Interviewer: The target is a PP2C family protein-serine/threonine phosphatase from Bacteroidales: MRIRCFSIEGIFFENEDKCVFDFVDEDTALATLSDGMGGLSLGQEAAEVISSAIRTYIFDNINKIDNKCSLLISALHYADNELHKVSLSNRSNMGAAVAVALVWQSTLFYTWQGNVRLYMYSNGRLNCLSKDHILNIGYGRTALSRCLKGAGLRDDIPSLTHSVNKGDRIFLCSDGFYNSYQSVLSLHSFDDIKSRVVNPEDDASLIGIYC

The starting design is a 94-residue minibinder: MLTEDELEEKLSDVRTELFKKMKKEVVEKAKSEEEIEESANKLVEEFREKFREIFKEFDPNLSDEEIDEDSDYILDNIKFVAERDGKYNLEKKQ

The two are predicted to dock like this:
Amino acid sequence: MRIRCFSIEGIFFENEDKCVFDFVDEDTALATLSDGMGGLSLGQEAAEVISSAIRTYIFDNINKIDNKCSLLISALHYADNELHKVSLSNRSNMGAAVAVALVWQSTLFYTWQGNVRLYMYSNGRLNCLSKDHILNIGYGRTALSRCLKGAGLRDDIPSLTHSVNKGDRIFLCSDGFYNSYQSVLSLHSFDDIKSRVVNPEDDASLIGIYC
Amino acid sequence: MLTEDELEEKLSDVRTELFKKMKKEVVEKAKSEEEIEESANKLVEEFREKFREIFKEFDPNLSDEEIDEDSDYILDNIKFVAERDGKYNLEKKQ
């Protein structure tokens, strides 16, 4: 199993996306994509705190919690609590949208908050596995309806499974990627996908898990 | 020179080999926490050379120090997993 990523800064603002991936063992992989928000680099810090907290929680608890869907829910709560501590220290609002993928024993376990998306390419088809947490606020505008901001999470956190076969590809991406480049996810190689992302307007980030 | 995809393919193979060797030579064989650390460190140093070879195939101008900075994250993570599992295995035998 191979993991590749890139994160390309948009033309207007500093990159507040964070890509993290780790191998928990030879057959177990974890990937987290966080899209940070907050002024004065607070979005970068939020994305880093969240990604680090999720990694720490999963590494510490993956052998203690049999239900991996529950493991991911608990990891999000832990990350939200860690963000709360940092938010108090900064006396500022900060947060991130996030997606988490855990591949364990030929099963994808996944969860998200906000508008970071998960896709699967399998059997020649690309499918979006997540549903954006957005609200239509009129006049063609949208806002996030959920994210991590250190203020507690709703009880109905999506935590889902999908079977994984050899040759399947799992993608996590920020809106700066999928708004302009979603169609290139069908390309055979990650190098080809990366070559198509040229001078993005918004931070464009992608993690690819090749199974 | 390797592409980035070819580099990751080779790194994936070596990473898998190291995980398997850590299971067999550290987790299953160690009789103490001291032996866990010693045997895990020995494998880390052996595989550091394998990572250097692969990275230089990707970019011959990389120094050993630059490669080690990139590979230390991978090596430290695999060592952590082996030490955790080795300690757990020792506790089960007691």
């Amino acid at each position: 199993m191979r993991i590749r990523c890139f994160s390309i800064e948009g033309i207007f603002f500093e990159n507040e996306d964070k890509c993290v991936f780790d191998f928990v063992d030879e057959d177990t992989a974890l990937a987290t994509l966080s899209d940070g928000m907050g002024g004065l680099s607070l979005g970068q810090e939020a994305a880093e705190v969240i990604s680090s907290a999720i990694r720490t929680y999963i590494f510490d608890n993956i052998n203690k919690i049999d239900n991996k869907c529950s493991l991911l829910i608990s990891a999000l709560h832990y990350a939200d609590n860690e963000l709360h501590k940092v938010s108090l220290s900064n006396r500022s609002n900060m947060g991130a949208a996030v997606a988490v993928a855990l591949v364990w024993q030929s099963t994808l376990f996944y969860t998200w908050q906000g508008n970071v998306r998960l896709y699967m390419y399998s059997n020649g088809r690309l499918n979006c596995l997540s549903k954006d947490h957005i609200l239509n606020i009129g006049y063609g505008r949208t806002a996030l309806s959920r994210c991590l901001k250190g203020a507690g999470l709703r009880d109905d956190i999506p935590s889902l499974t999908h079977s994984v076969n050899k040759g399947d590809r799992i993608f996590l991406c920020s809106d700066g990627f999928y708004n302009s480049y979603q169609s290139v996810l069908s390309l055979h190689s990650f190098d080809d996908i990366k070559s198509r992302v040229v001078n993005p307007e918004d931070d464009a980030s992608l993690i690819g898990i090749y199974c | 020179m390797l592409t980035e995809d070819e580099l990751e393919e080779k790194l994936s193979d070596v990473r898998t080999e190291l995980f398997k060797k850590m299971k067999k030579e550290v987790v299953e064989k160690a009789k103490s926490e001291e032996e866990i650390e010693e045997s895990a460190n020995k494998l880390v140093e052996e595989f550091r050379e394998k990572f250097r070879e692969i990275f230089k195939e990707f970019d011959p101008n990389l120094s050993d120090e630059e490669i080690d900075e990139d590979s230390d994250y991978i090596l430290d993570n695999i060592k952590f997993v082996a030490e955790r599992d080795g300690k757990y295995n020792l506790e089960k035998k007691q």

What is the site like?

Designer: The target offers strand residues R2 to R4 and D22 to D25, loop residues M1 and E26, and a helical surface bearing R55, F59 and N63. Hydrophobic side chains sit among charged ones. Every structure and binding outcome here is computed, not measured.

Interviewer: Is the binder mutation R15M likely to strengthen binding?

Designer: No, it probably weakens it. This removes a positive charge from helix 1, but neither the start nor the mutant docks reliably, so contacts cannot explain why.

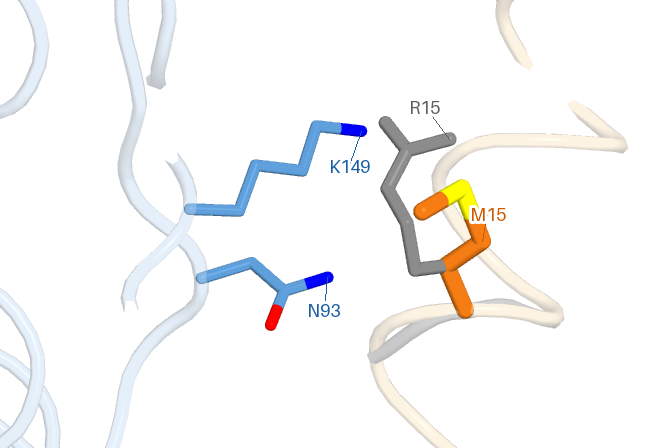
R15M near target N93 and K149, with the old binder laid onto the new pose, the old side chain gray, the new one orange and target residues blue. Throughout, dashed lines are the polar contacts of just the one model drawn; only those that persist from model to model count as bonds in the text.

Interviewer: How is K20V expected to change binding?

Designer: It erodes predicted binding. Valine suits helices less well than lysine, which may cost helix 1, but there is still no dependable pose to inspect.

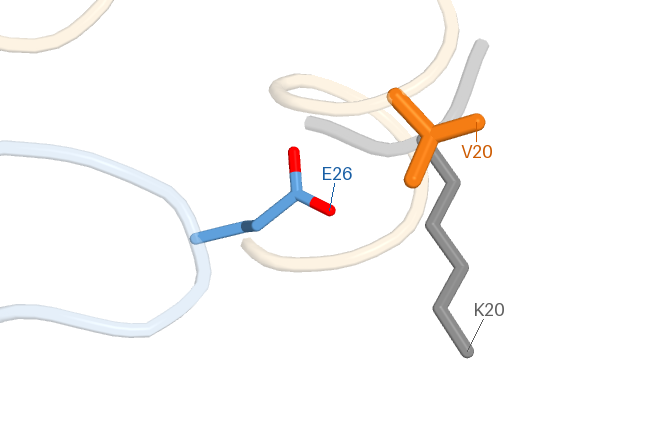
K20V beside target E26.

Interviewer: Does T16N make the modelled binder stickier?

Designer: No, it is predicted to be less sticky. With no settled pose for either polar residue on helix 1, the cause is unclear. The start remains the incumbent, the best design so far.

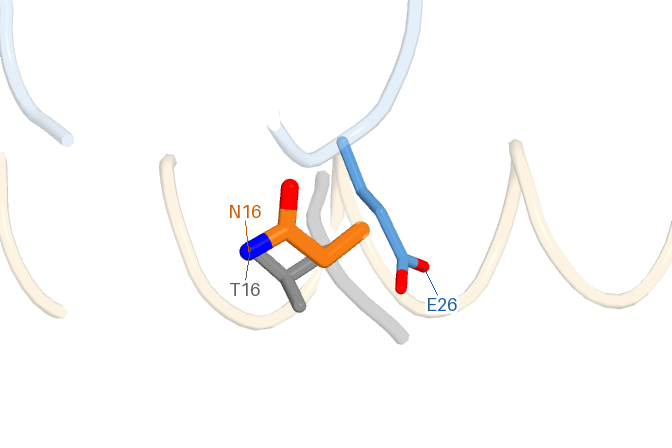
T16N beside target E26.

Interviewer: Is F80A likely to strengthen binding?

Designer: Yes, the predicted gain is large. The binder now docks convincingly, with A80 on helix 3 just grazing target F59. Phenylalanine presumably leaves too little room for that target ring. This mutant becomes the incumbent.

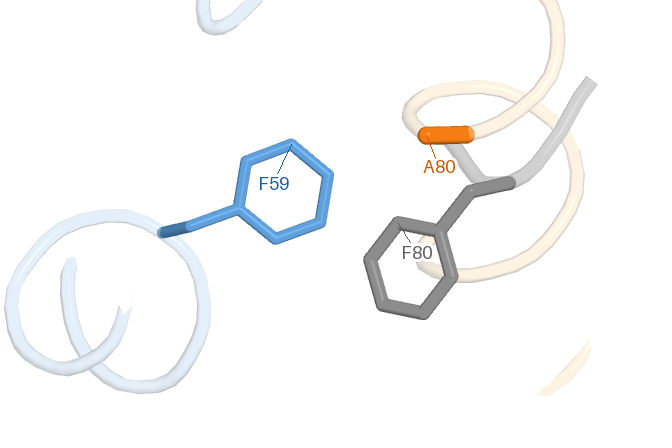
F80A beside target F59.

Interviewer: Briefly, what does R84E do?

Designer: It sharply erodes predicted binding. Binder R84, on helix 3, rests against target F59 and hydrogen-bonds to the backbone of target V24 and F59. Glutamate cannot donate those bonds, which may be why the pose becomes uncertain.

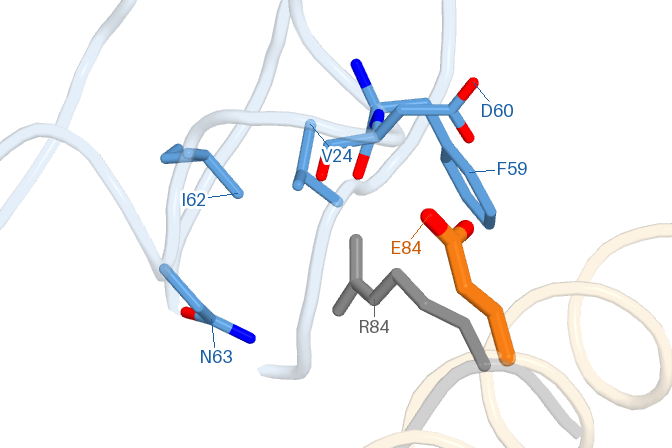
R84E laid onto the earlier pose, near target V24, F59 and N63.

Interviewer: Is N77D expected to make the binder stickier?

Designer: No, far less sticky in the prediction. Binder N77, on helix 3, touches target D22 and F23 and hydrogen-bonds to the F23 backbone. The mutant has no reliable placement, plausibly because aspartate repels D22.

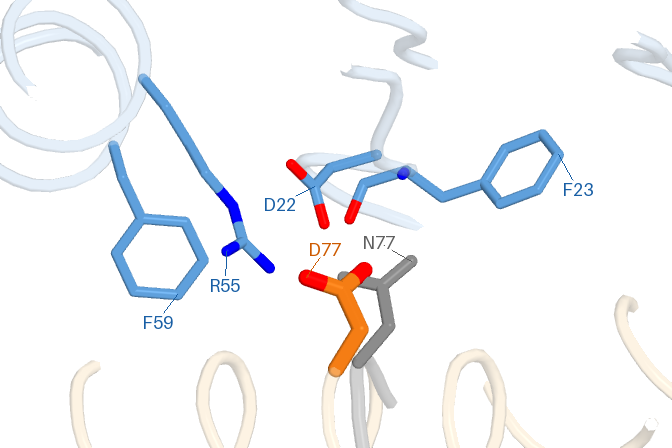
N77D laid onto the earlier pose, near target D22 and F23.

Interviewer: Is D5Y likely to strengthen binding?

Designer: No, probably neutral. On helix 1, D5 only brushes target R2 and S189, and tyrosine finds no steady partner. Binder I74 gains contact with target F23 while binder T16 loses target E26, perhaps an even trade. The incumbent stays.

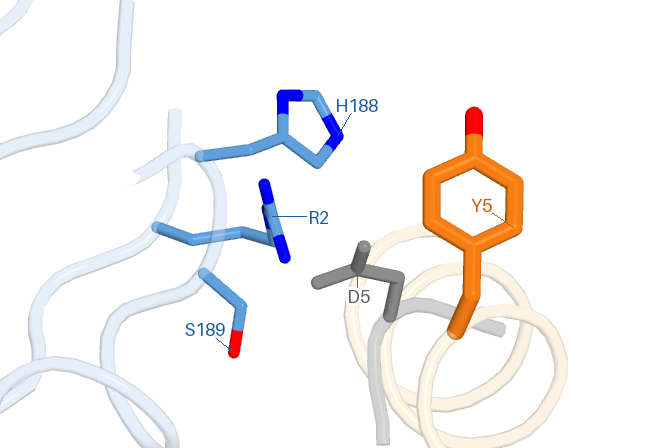
D5Y near target R2, H188 and S189.

Interviewer: How does R84M change predicted binding?

Designer: It is expected to erode it severely, leaving no trustworthy pose. Methionine is long and could lie against target F59, but cannot make arginine's backbone hydrogen bonds. Taken with R84E, this suggests the position needs donors or positive charge.

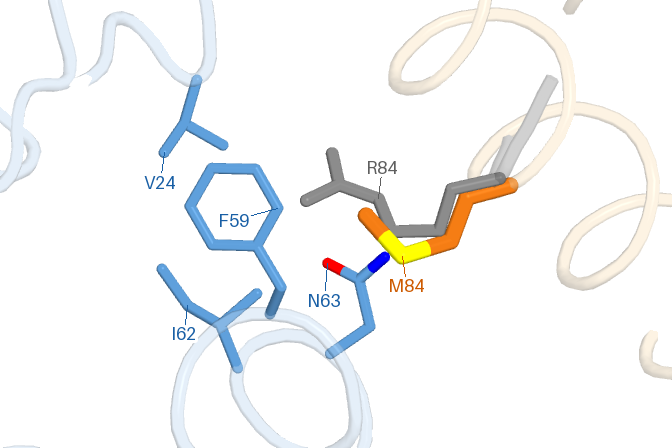
R84M near target V24, F59, I62 and N63.

Interviewer: Does A80M make the modelled binder stickier?

Designer: No, it is predicted to be much less sticky. Methionine contacts target F59 more fully than alanine, but binder R84 loses its bond to the target V24 backbone, and binder T16 leaves target E26. The bulk may wedge the surfaces apart.

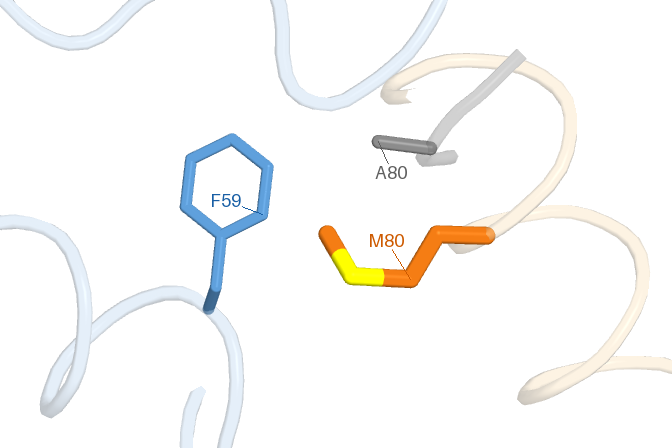
A80M beside target F59.

Interviewer: Is F19H likely to strengthen binding?

Designer: No, it probably weakens it. On helix 1, F19 lies against target F23, D25 and E26. Histidine keeps the acidic pair but loses F23, the pose shifts, and binder T16 loses E26. A nonpolar ring seems the better partner for F23.

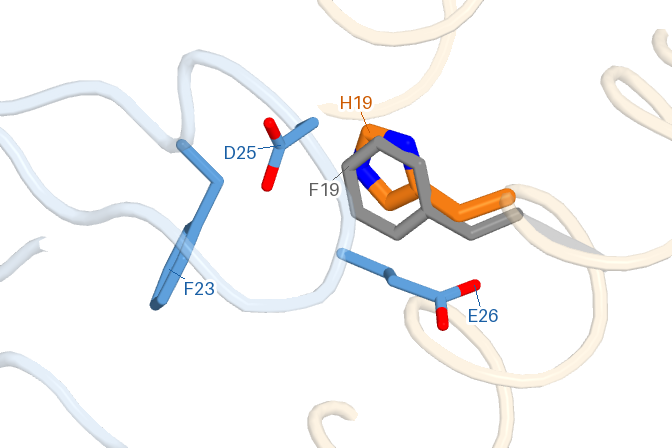
F19H near target F23, D25 and E26.

Interviewer: What does A80V do?

Designer: It erodes predicted binding. Valine presses on target F59 and binder N77 gains a hydrogen bond to target R55, yet binder T16 again loses target E26. Even modest bulk here appears to disturb the fit.

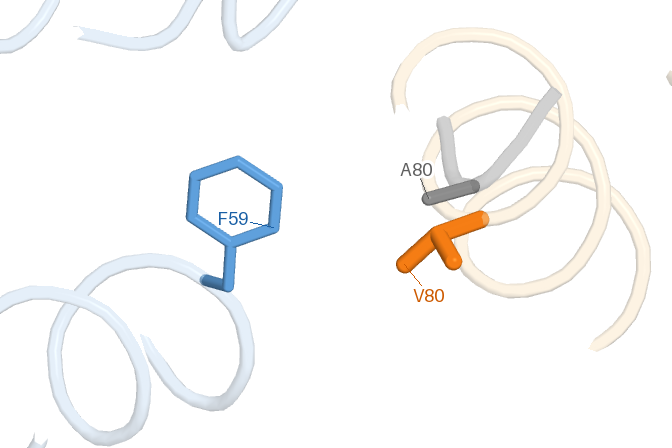
A80V beside target F59.

Interviewer: Is R15W expected to make the binder stickier?

Designer: No, far less sticky, by prediction. In the incumbent, R15 hydrogen-bonds to the backbone of target M1 and leans on target F23. Rigid, bulky tryptophan probably cannot do both, and the mutant finds no convincing pose.

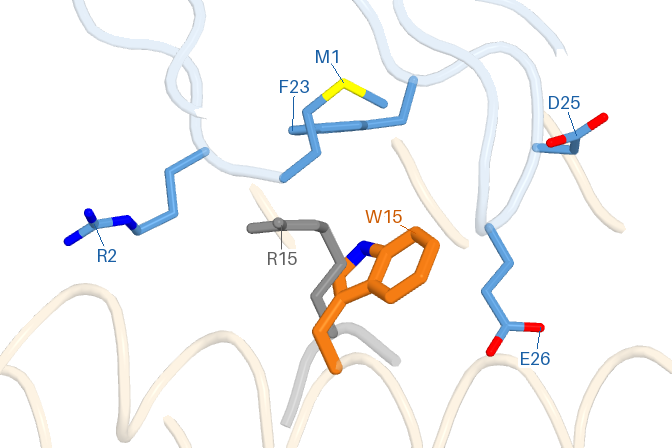
R15W laid onto the earlier pose, near target M1 and F23.

Interviewer: Is S12E likely to strengthen binding?

Designer: No, probably neutral. On helix 1, glutamate keeps serine's contact with target R2 and adds a hydrogen bond to the target M1 backbone. That bond may only repay the cost of shedding water. The incumbent keeps serine.

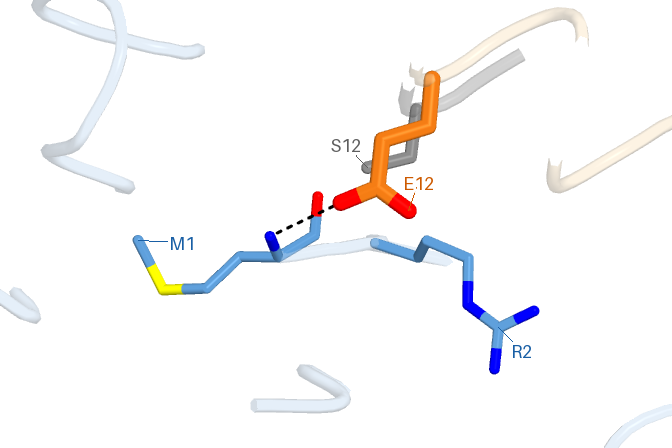
S12E near target M1 and R2.

Interviewer: How is N77H expected to change binding?

Designer: It boosts predicted binding. Histidine stays against target D22, without aspartate's negative charge, and trades target F23 for F59. Binder E8 and S12 gain hydrogen bonds to the target backbone at I3 and M1, respectively. Binder F19 reaches target V24, though binder R84 loses its bond there. Helix 1 seems better seated, and F80A+N77H becomes the incumbent.

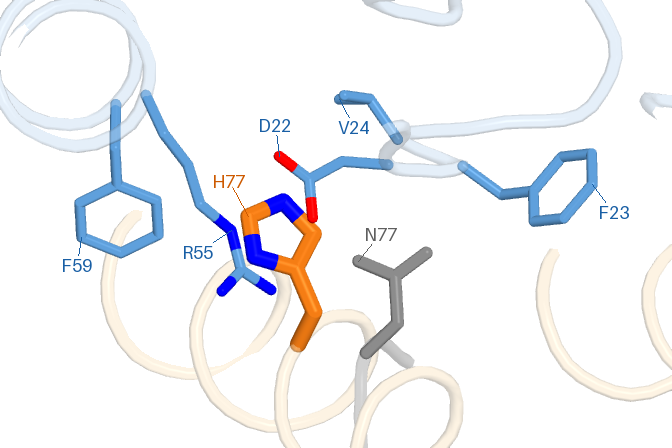
N77H near target D22, F23 and F59.

Interviewer: Does A80I make the modelled binder stickier?

Designer: No, it is predicted to be far less sticky. Binder A80 now sits snugly against target F59, and with isoleucine the docking becomes unreliable. Crowding would explain this, as it would for phenylalanine, methionine and valine.

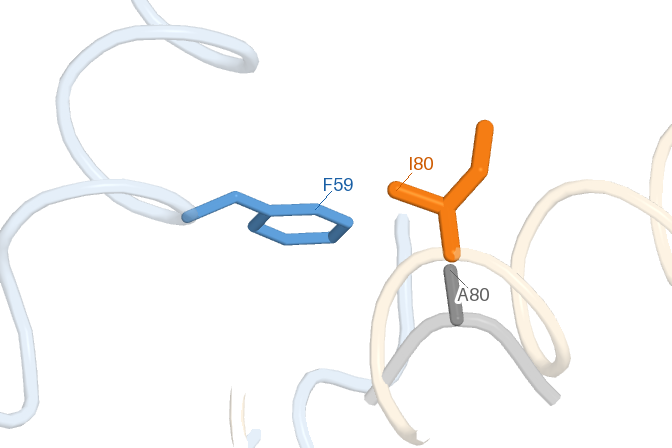
A80I beside target F59.

Interviewer: On this incumbent, is T16N likely to strengthen binding?

Designer: Yes, a gain is predicted. Asparagine touches target E26 just as threonine does, so the benefit seems indirect. Binder K20 gains a salt bridge with E26, and binder H77 and Y88 hydrogen-bond to the target backbone at F23 and N63, respectively. Binder Y73, I74 and H77 give up packing against target F21, F23 and F59, in that order.

The same mutation hurts the starting design, so its value may depend on an established pose. F80A+N77H+T16N becomes the incumbent.

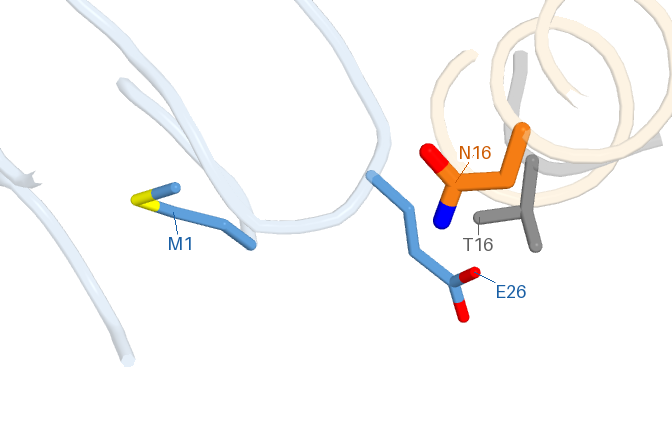
T16N near target M1 and E26.

Interviewer: Briefly, what does L11Q do?

Designer: It greatly erodes predicted binding. Binder L11 has no steady target contact, yet glutamine leaves the pose unresolved. Contacts don't explain this, though leucine may help hold helix 1 against the rest of the binder.

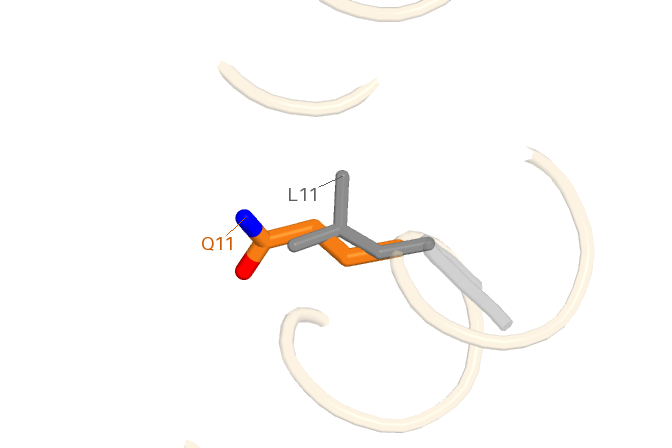
L11Q laid onto the earlier pose, with no target residue close enough to draw.

Interviewer: Is E9M expected to make the binder stickier?

Designer: No, less sticky in the prediction. On helix 1, methionine lies against target R2, which glutamate only skims. Binder Y73 gains packing with target R55, as do binder H77 and V81 with target F59. However, binder E8, H77 and Y88 lose their hydrogen bonds to the target backbone, and the added packing apparently cannot compensate.

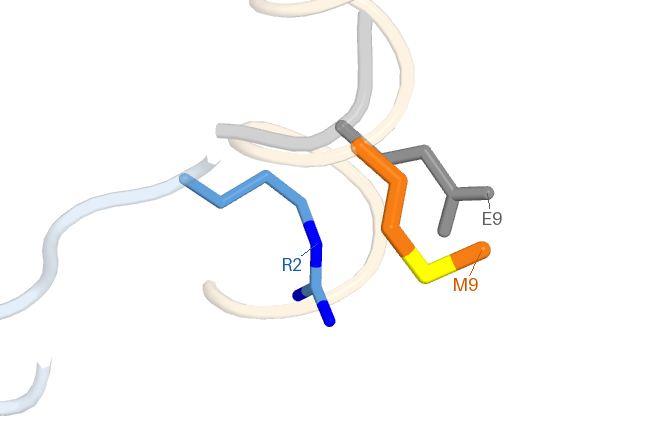
E9M beside target R2.

Interviewer: Which design comes out best overall?

Designer: F80A+N77H+T16N, with a confidently modelled interface and far better predicted binding than the start. Its sequence is: MLTEDELEEKLSDVRNELFKKMKKEVVEKAKSEEEIEESANKLVEEFREKFREIFKEFDPNLSDEEIDEDSDYILDHIKAVAERDGKYNLEKKQ

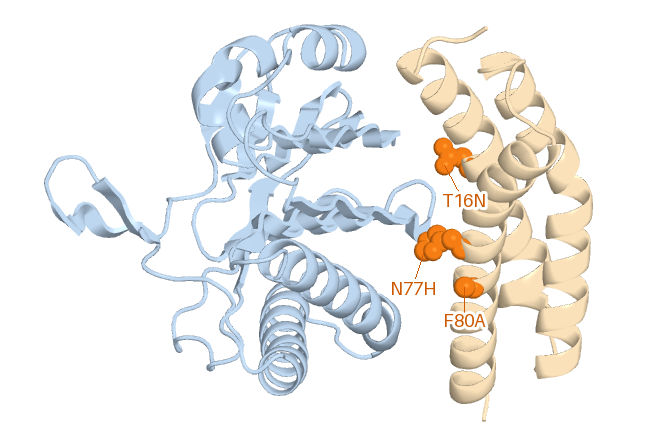
The whole final complex, with the target pale blue, the binder pale orange and the side chains changed by F80A+N77H+T16N as orange spheres.

Interviewer: What does this target want from a binder?

Designer: The predictions favor two helices that hydrogen-bond to the target's backbone while fitting around its F23, V24 and F59. On binder helix 3, that means a small alanine at 80 to accommodate F59, histidine at 77 beside target D22 and F23, and arginine at 84 to pack and donate hydrogen bonds.

On helix 1, they favor arginine at 15 and phenylalanine at 19 against target F23, with leucine retained at 11. Once the binder is seated, asparagine at 16 and lysine at 20 suit target E26. Binder E4 and D5 also form salt bridges with target R4, though their importance is not established.

They disfavor bulk at binder position 80, negative charge at 77 or 84, more polar replacements at 11 or 19, and extra packing that costs hydrogen bonds to the target's backbone.